# Tuning a minibinder against a MerR regulator

The binder covers a mostly helical surface of a MerR-family DNA-binding transcriptional regulator from Streptosporangiales. Prolines, tyrosines and aliphatic side chains give this surface a nonpolar character, with arginines and a glutamate alongside them.

Target sequence: MRISELSTASGVPIPTIKYYLREGLLPAGVQTSATRAEYGESHLRRLRLIRALLEVGRLSIASIRRVLAAVDDEGLSMHRVLGTAHYAIAPPVEPPPPGERWRRARAEVDALIDDLGWRIDPEAPTRDELAHAVLALDRLGMPATGEALRPYAETAARLVAEHEIGTIPVGGSREAAVEALVLGTVLHGRILDVMRRLAHESVSAVTFGPAGENGPTGESGGPASEGDGPAGDGGGPVGGGGGPVGGGGGQSA

Starting binder, 84 residues: MKFSEILKELLDFAKELADKGDLKAHNNFIAYESFLEYFDDVEIDEENEEEYKEYFKENFPDYSYDDFMYDVSILRERYNESQR

Every structure and outcome here is a computer prediction, untested by experiment. Each step changes the best binder so far, called the parent, and is compared with it.

## Step 1: A18->E + S34->A

The binder's A18, in helix 1, has no stable contact with the target, while S34, in helix 2, rests against target P15. As a result of these changes, predicted affinity holds about level, and the parent stays.

E18 reaches target I61, A34 still meets P15, and binder K15 gains a hydrogen bond to target Y19. The added contacts bring no clear benefit.

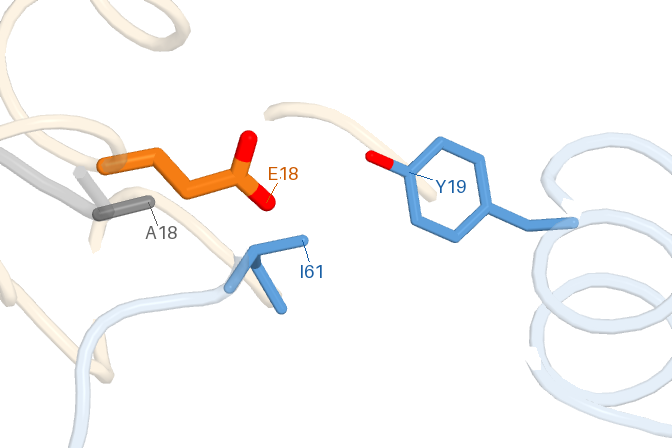
A18->E near target Y19 and I61, with the old side chain gray, the new one orange and target residues blue. Dashes in these pictures mark polar contacts in a single prediction; the text follows the consensus of the predictions, so the two can differ.

## Step 2: D19->L + F60->H

Binder D19, in helix 1, grazes target S60, and F60, in a loop, lies against target P13 and P15. The changed form is predicted to perform far worse than the parent and is dropped.

No reliable binding position emerges. Histidine may be too polar for the two proline rings, but D19->L could also be responsible.

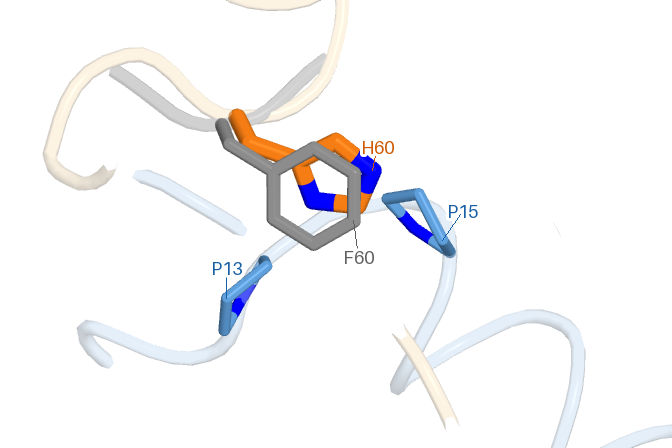
F60->H beside target P13 and P15, with the variant overlaid on the parent's pose.

## Step 3: E33->W + N59->I

Binder E33, in helix 2, forms a salt bridge with target R22, and N59, in helix 3, contacts target P15. Applied to the parent, the pair disfavors predicted binding, so it is set aside.

The binder cannot be placed with confidence. Tryptophan gives up the charge that complements R22, and isoleucine replaces a polar amide with a branched hydrocarbon. Either could be costly.

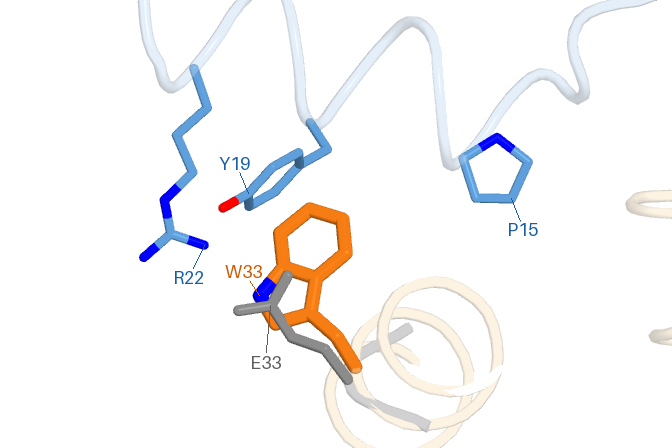
E33->W with target P15, Y19 and R22.

## Step 4: N27->D

Consider N27->D, at a helix 2 position with no lasting target contact. Predicted affinity is raised, and this binder becomes the parent.

D27 forms a salt bridge with target R51, and binder P61 now meets target P13. Aspartate is nearly the same shape as asparagine, so the gain probably comes from placing a negative charge within reach of the arginine.

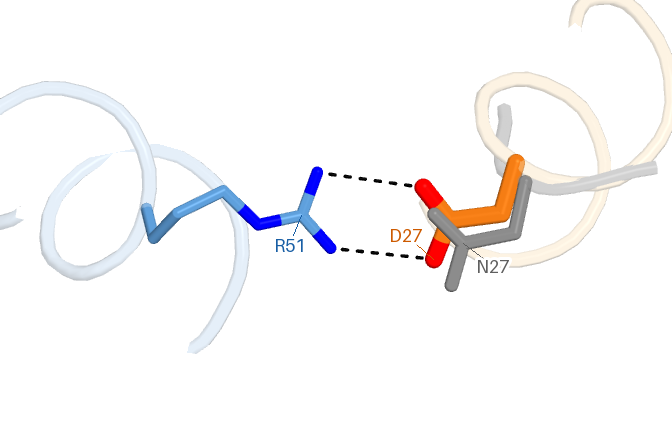
N27->D beside target R51.

## Step 5: E33->Q + N59->V

Binder E33 pairs with target R22. In this parent, N59 touches target P15 and also makes a backbone-to-backbone hydrogen bond with target I14. By prediction, the variant binds far worse, and the parent stands.

Its placement is uncertain. Glutamine keeps glutamate's size without its charge, while valine, branched close to the backbone, might disturb the bond to I14. As in step 3, the two effects cannot be separated.

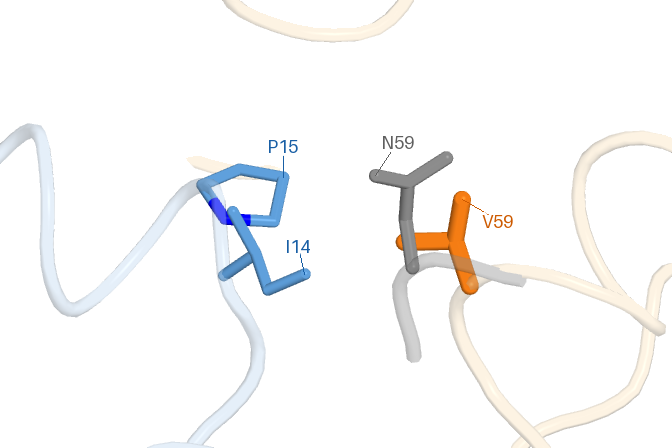
N59->V near target I14 and P15, with the variant overlaid on the parent's pose.

## Step 6: L23->Y + I30->E

In helix 2, binder L23 leans on target L54 and E55, and I30 nestles among target P15, T16 and Y19. With these changes, computed affinity falls sharply, and neither is kept.

No dependable complex is found. Glutamate would bring a charge into largely nonpolar surroundings, and tyrosine may be too bulky at position 23.

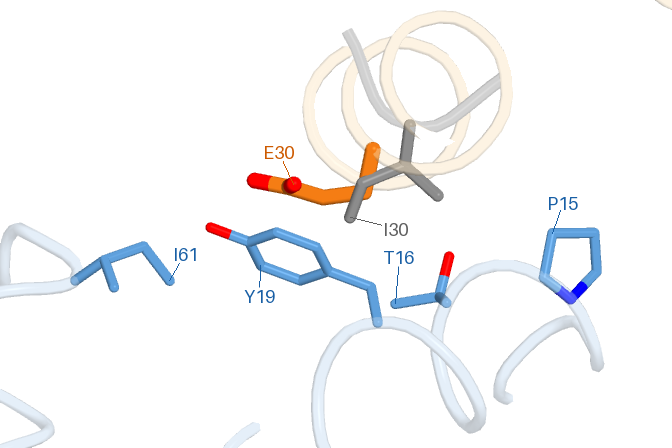
I30->E with target P15, T16, Y19 and I61.

## Step 7: I30->F

Binder I30, in contact with target P15, T16 and Y19, now changes alone. This form is predicted to perform far worse than the parent and is discarded.

The binder has no well-defined position on the target. Phenylalanine is also hydrophobic, so this site seems to select for shape too, and a broad, flat ring may not fit where isoleucine does.

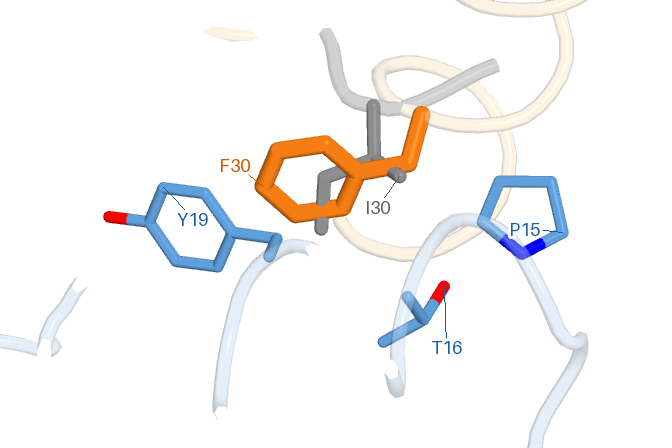
I30->F among target P15, T16 and Y19.

## Step 8: F60->V

The binder's F60 spans target P13 and P15. Applied to the parent, valine here strongly disfavors modelled binding and is not carried forward.

V60 reaches only P15, and the binder settles differently. Its K20, L23 and D27 find new contacts with target R58, R51 and P13, respectively. However, the E33 bridge to target R22, the S34 contact with P15 and the N59 bond to I14 disappear. Covering both prolines may be what steadies the whole interface.

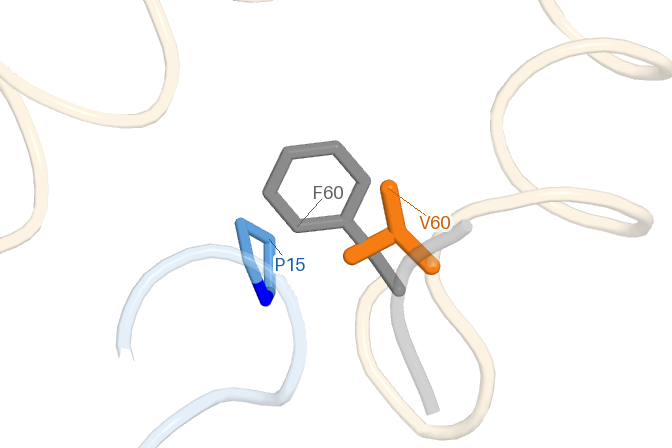
F60->V beside target P15, with the parent overlaid on the new pose.

## Step 9: N59->M + F60->G

Consider changing both N59, which meets target I14 and P15, and F60, which covers target P13 and P15. Predicted affinity is lowered, so the parent remains.

M59 touches P15 without the backbone bond, and G60 only brushes I14. The binder moves and gains the same contacts as in step 8, while E33 loses target R22, and I30 and S34 lose P15. The resemblance points to the missing ring, though the contacts do not explain why this loss is milder.

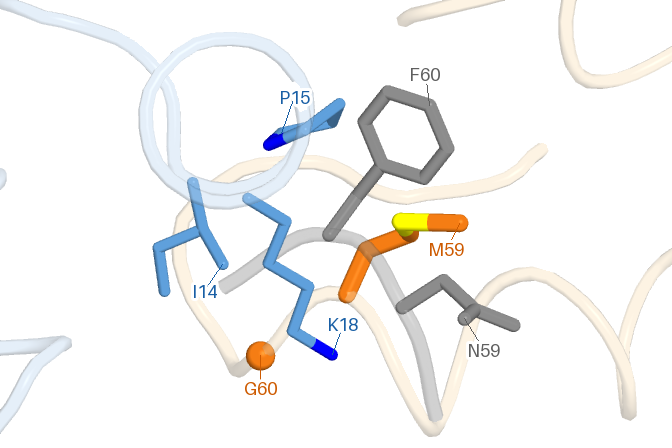
N59->M + F60->G near target I14, P15 and K18, with the parent overlaid on the new pose.

## Step 10: G21->H

Binder G21, in the loop between helices 1 and 2, makes only glancing contact with target R58. The histidine variant is expected to bind far worse and is dropped.

No trustworthy arrangement results. Glycine permits backbone angles that other residues resist, so histidine may strain the turn or simply lack room.

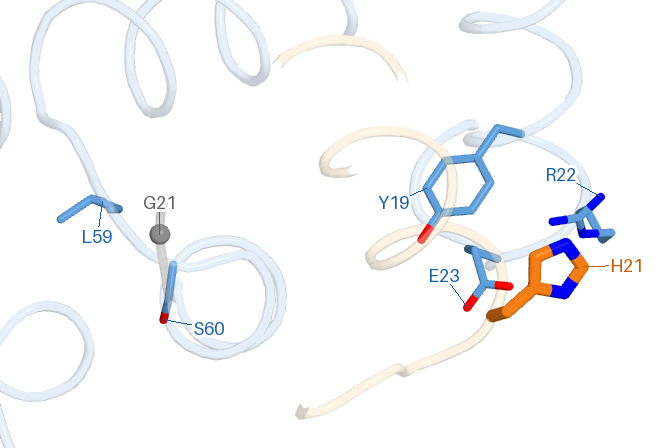
G21->H with target Y19, R22, E23, L59 and S60, the variant overlaid on the parent's pose.

## Step 11: L23->V + R84->Q

Binder L23 sits against target L54 and E55, while R84, the last residue, has no steady partner on the target. As a result of these changes, predicted affinity increases, and both pass into the new parent.

V23 keeps those contacts and also reaches target R58, while Q84 stays uninvolved. A more compact side chain may seat helix 2 better, but neither change is tried alone, and removing a positive charge could also help against this arginine-bearing surface.

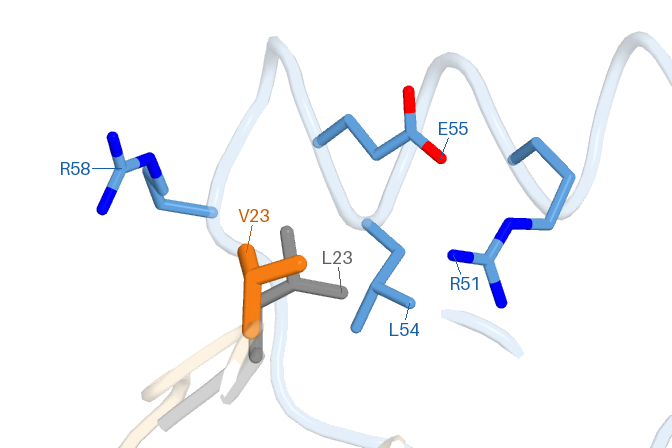
L23->V with target R51, L54, E55 and R58.

## Step 12: A18->F + F60->L

Binder A18 now skims target S60, and F60 still covers target P13 and P15. The changed form performs far worse in the prediction, leaving the parent in place.

F18 meets target Y19 and I61, while L60 retains only P15. The binder is displaced: its D27 gains contacts with target P13 and T16, but H26 loses contact with target Y20 and I61, and F29 leaves Y19. Crowding at position 18 and reduced coverage at 60 could both contribute.

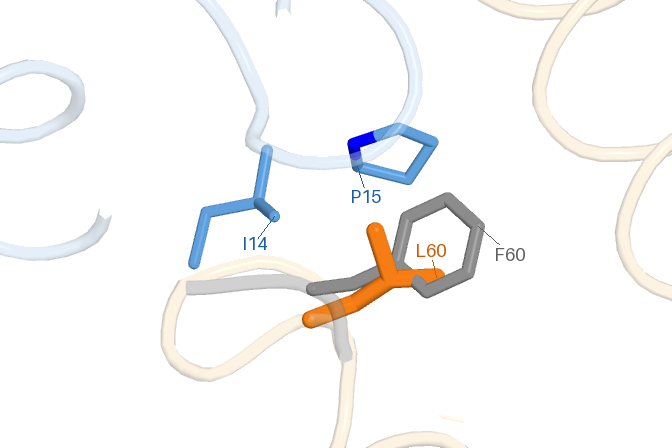
F60->L near target I14 and P15, with the parent overlaid on the new pose.

## Step 13: A18->E

Binder A18, lightly touching target S60, now changes alone. Applied to this parent, glutamate disfavors predicted binding and is not kept.

E18 again lies against target I61, and binder H26 gains contact with target Y19. A carboxylate next to isoleucine may cost more than these contacts return. The even result in step 1 could reflect compensation by S34->A or the different parent.

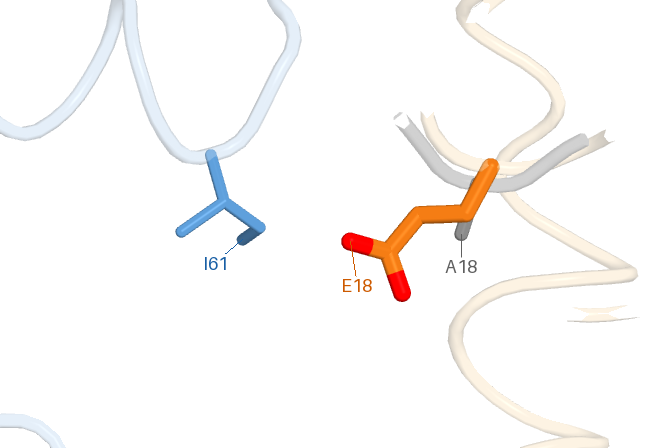
A18->E beside target I61.

## Step 14: A18->G + S34->A

Consider replacing binder A18, at the edge of target S60, together with S34, which rests on target P15. Modelled affinity is raised, and this variant becomes the parent.

G18 just brushes target I61, and A34 keeps P15. Binder D19 gains a backbone-to-backbone hydrogen bond with I61, while H26 loses touch with that residue. Glycine may let the backbones approach, and alanine suits both a helix and a nonpolar proline neighbor. The credit cannot be divided between them.

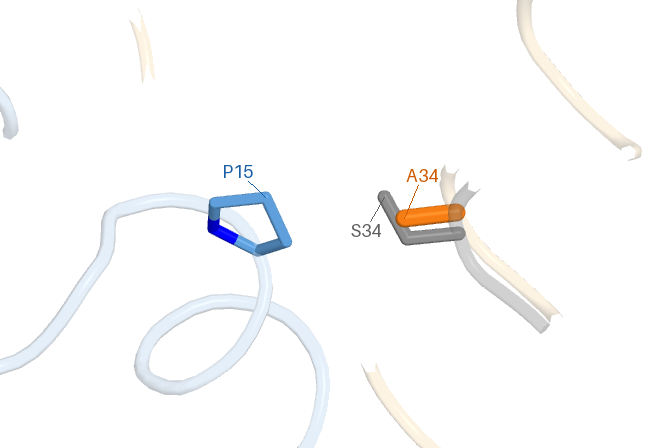
S34->A beside target P15.

## Step 15: D27->Q

Binder D27 holds the salt bridge to target R51. Relative to the parent, the glutamine form is predicted to bind far worse and is set aside.

Q27 loses the bridge and only grazes target E55. Binder H26 regains target I61 but loses its snug contact with Y20, and the backbone bonds from binder D19 and N59 vanish. With both neutral amides faring worse than aspartate, charge is probably what matters here.

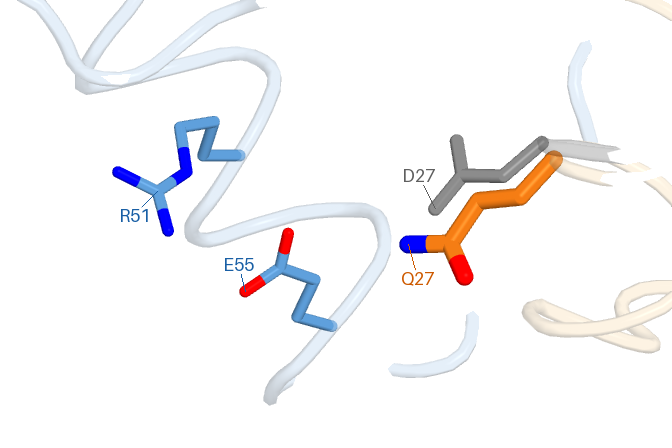
D27->Q with target R51 and E55.

## The final design

The best binder is the one from step 14, carrying A18->G + L23->V + N27->D + S34->A + R84->Q. It is predicted to bind far better than the start, with a confidently modelled interface.

Final sequence: MKFSEILKELLDFAKELGDKGDVKAHDNFIAYEAFLEYFDDVEIDEENEEEYKEYFKENFPDYSYDDFMYDVSILRERYNESQQ

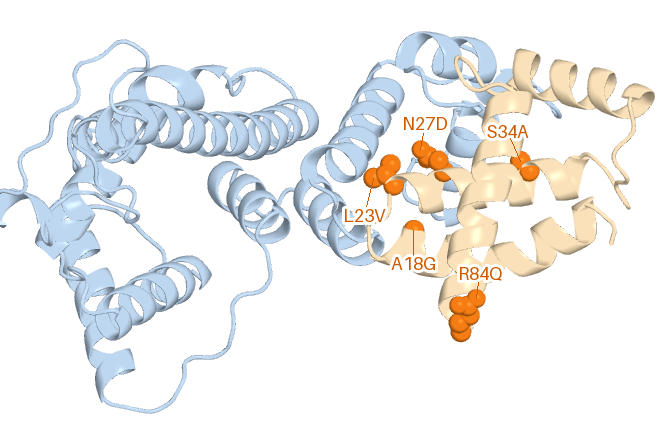
The final complex, with the target pale blue, the binder pale orange and side chains that differ from the start as orange spheres.

## What this target wants from a binder

The predictions favor a closely fitted nonpolar center. Binder I30 meets target P15, T16 and Y19, and F60 covers target P13 and P15, supported by binder A34 and P61. Binder F29 rests on target Y19, and a compact V23 suits target L54 and E55.

Around this center, they favor acids facing the target's arginines: D27 for R51 and, less certainly, E33 for R22, since E33 is never changed alone. Binder K15 and H26 hydrogen-bond to target Y19 and Y20, respectively, while binder D19 and N59 make backbone bonds to target I61 and I14. Little or no side chain appears best at binder positions 18 and 21.

The predictions argue against neutralizing D27, putting a ring or a charge at 30, replacing F60 with something smaller, or adding bulk at 18 or 21. Extra contacts alone are a poor guide, since several variants gain them and are still predicted to bind worse.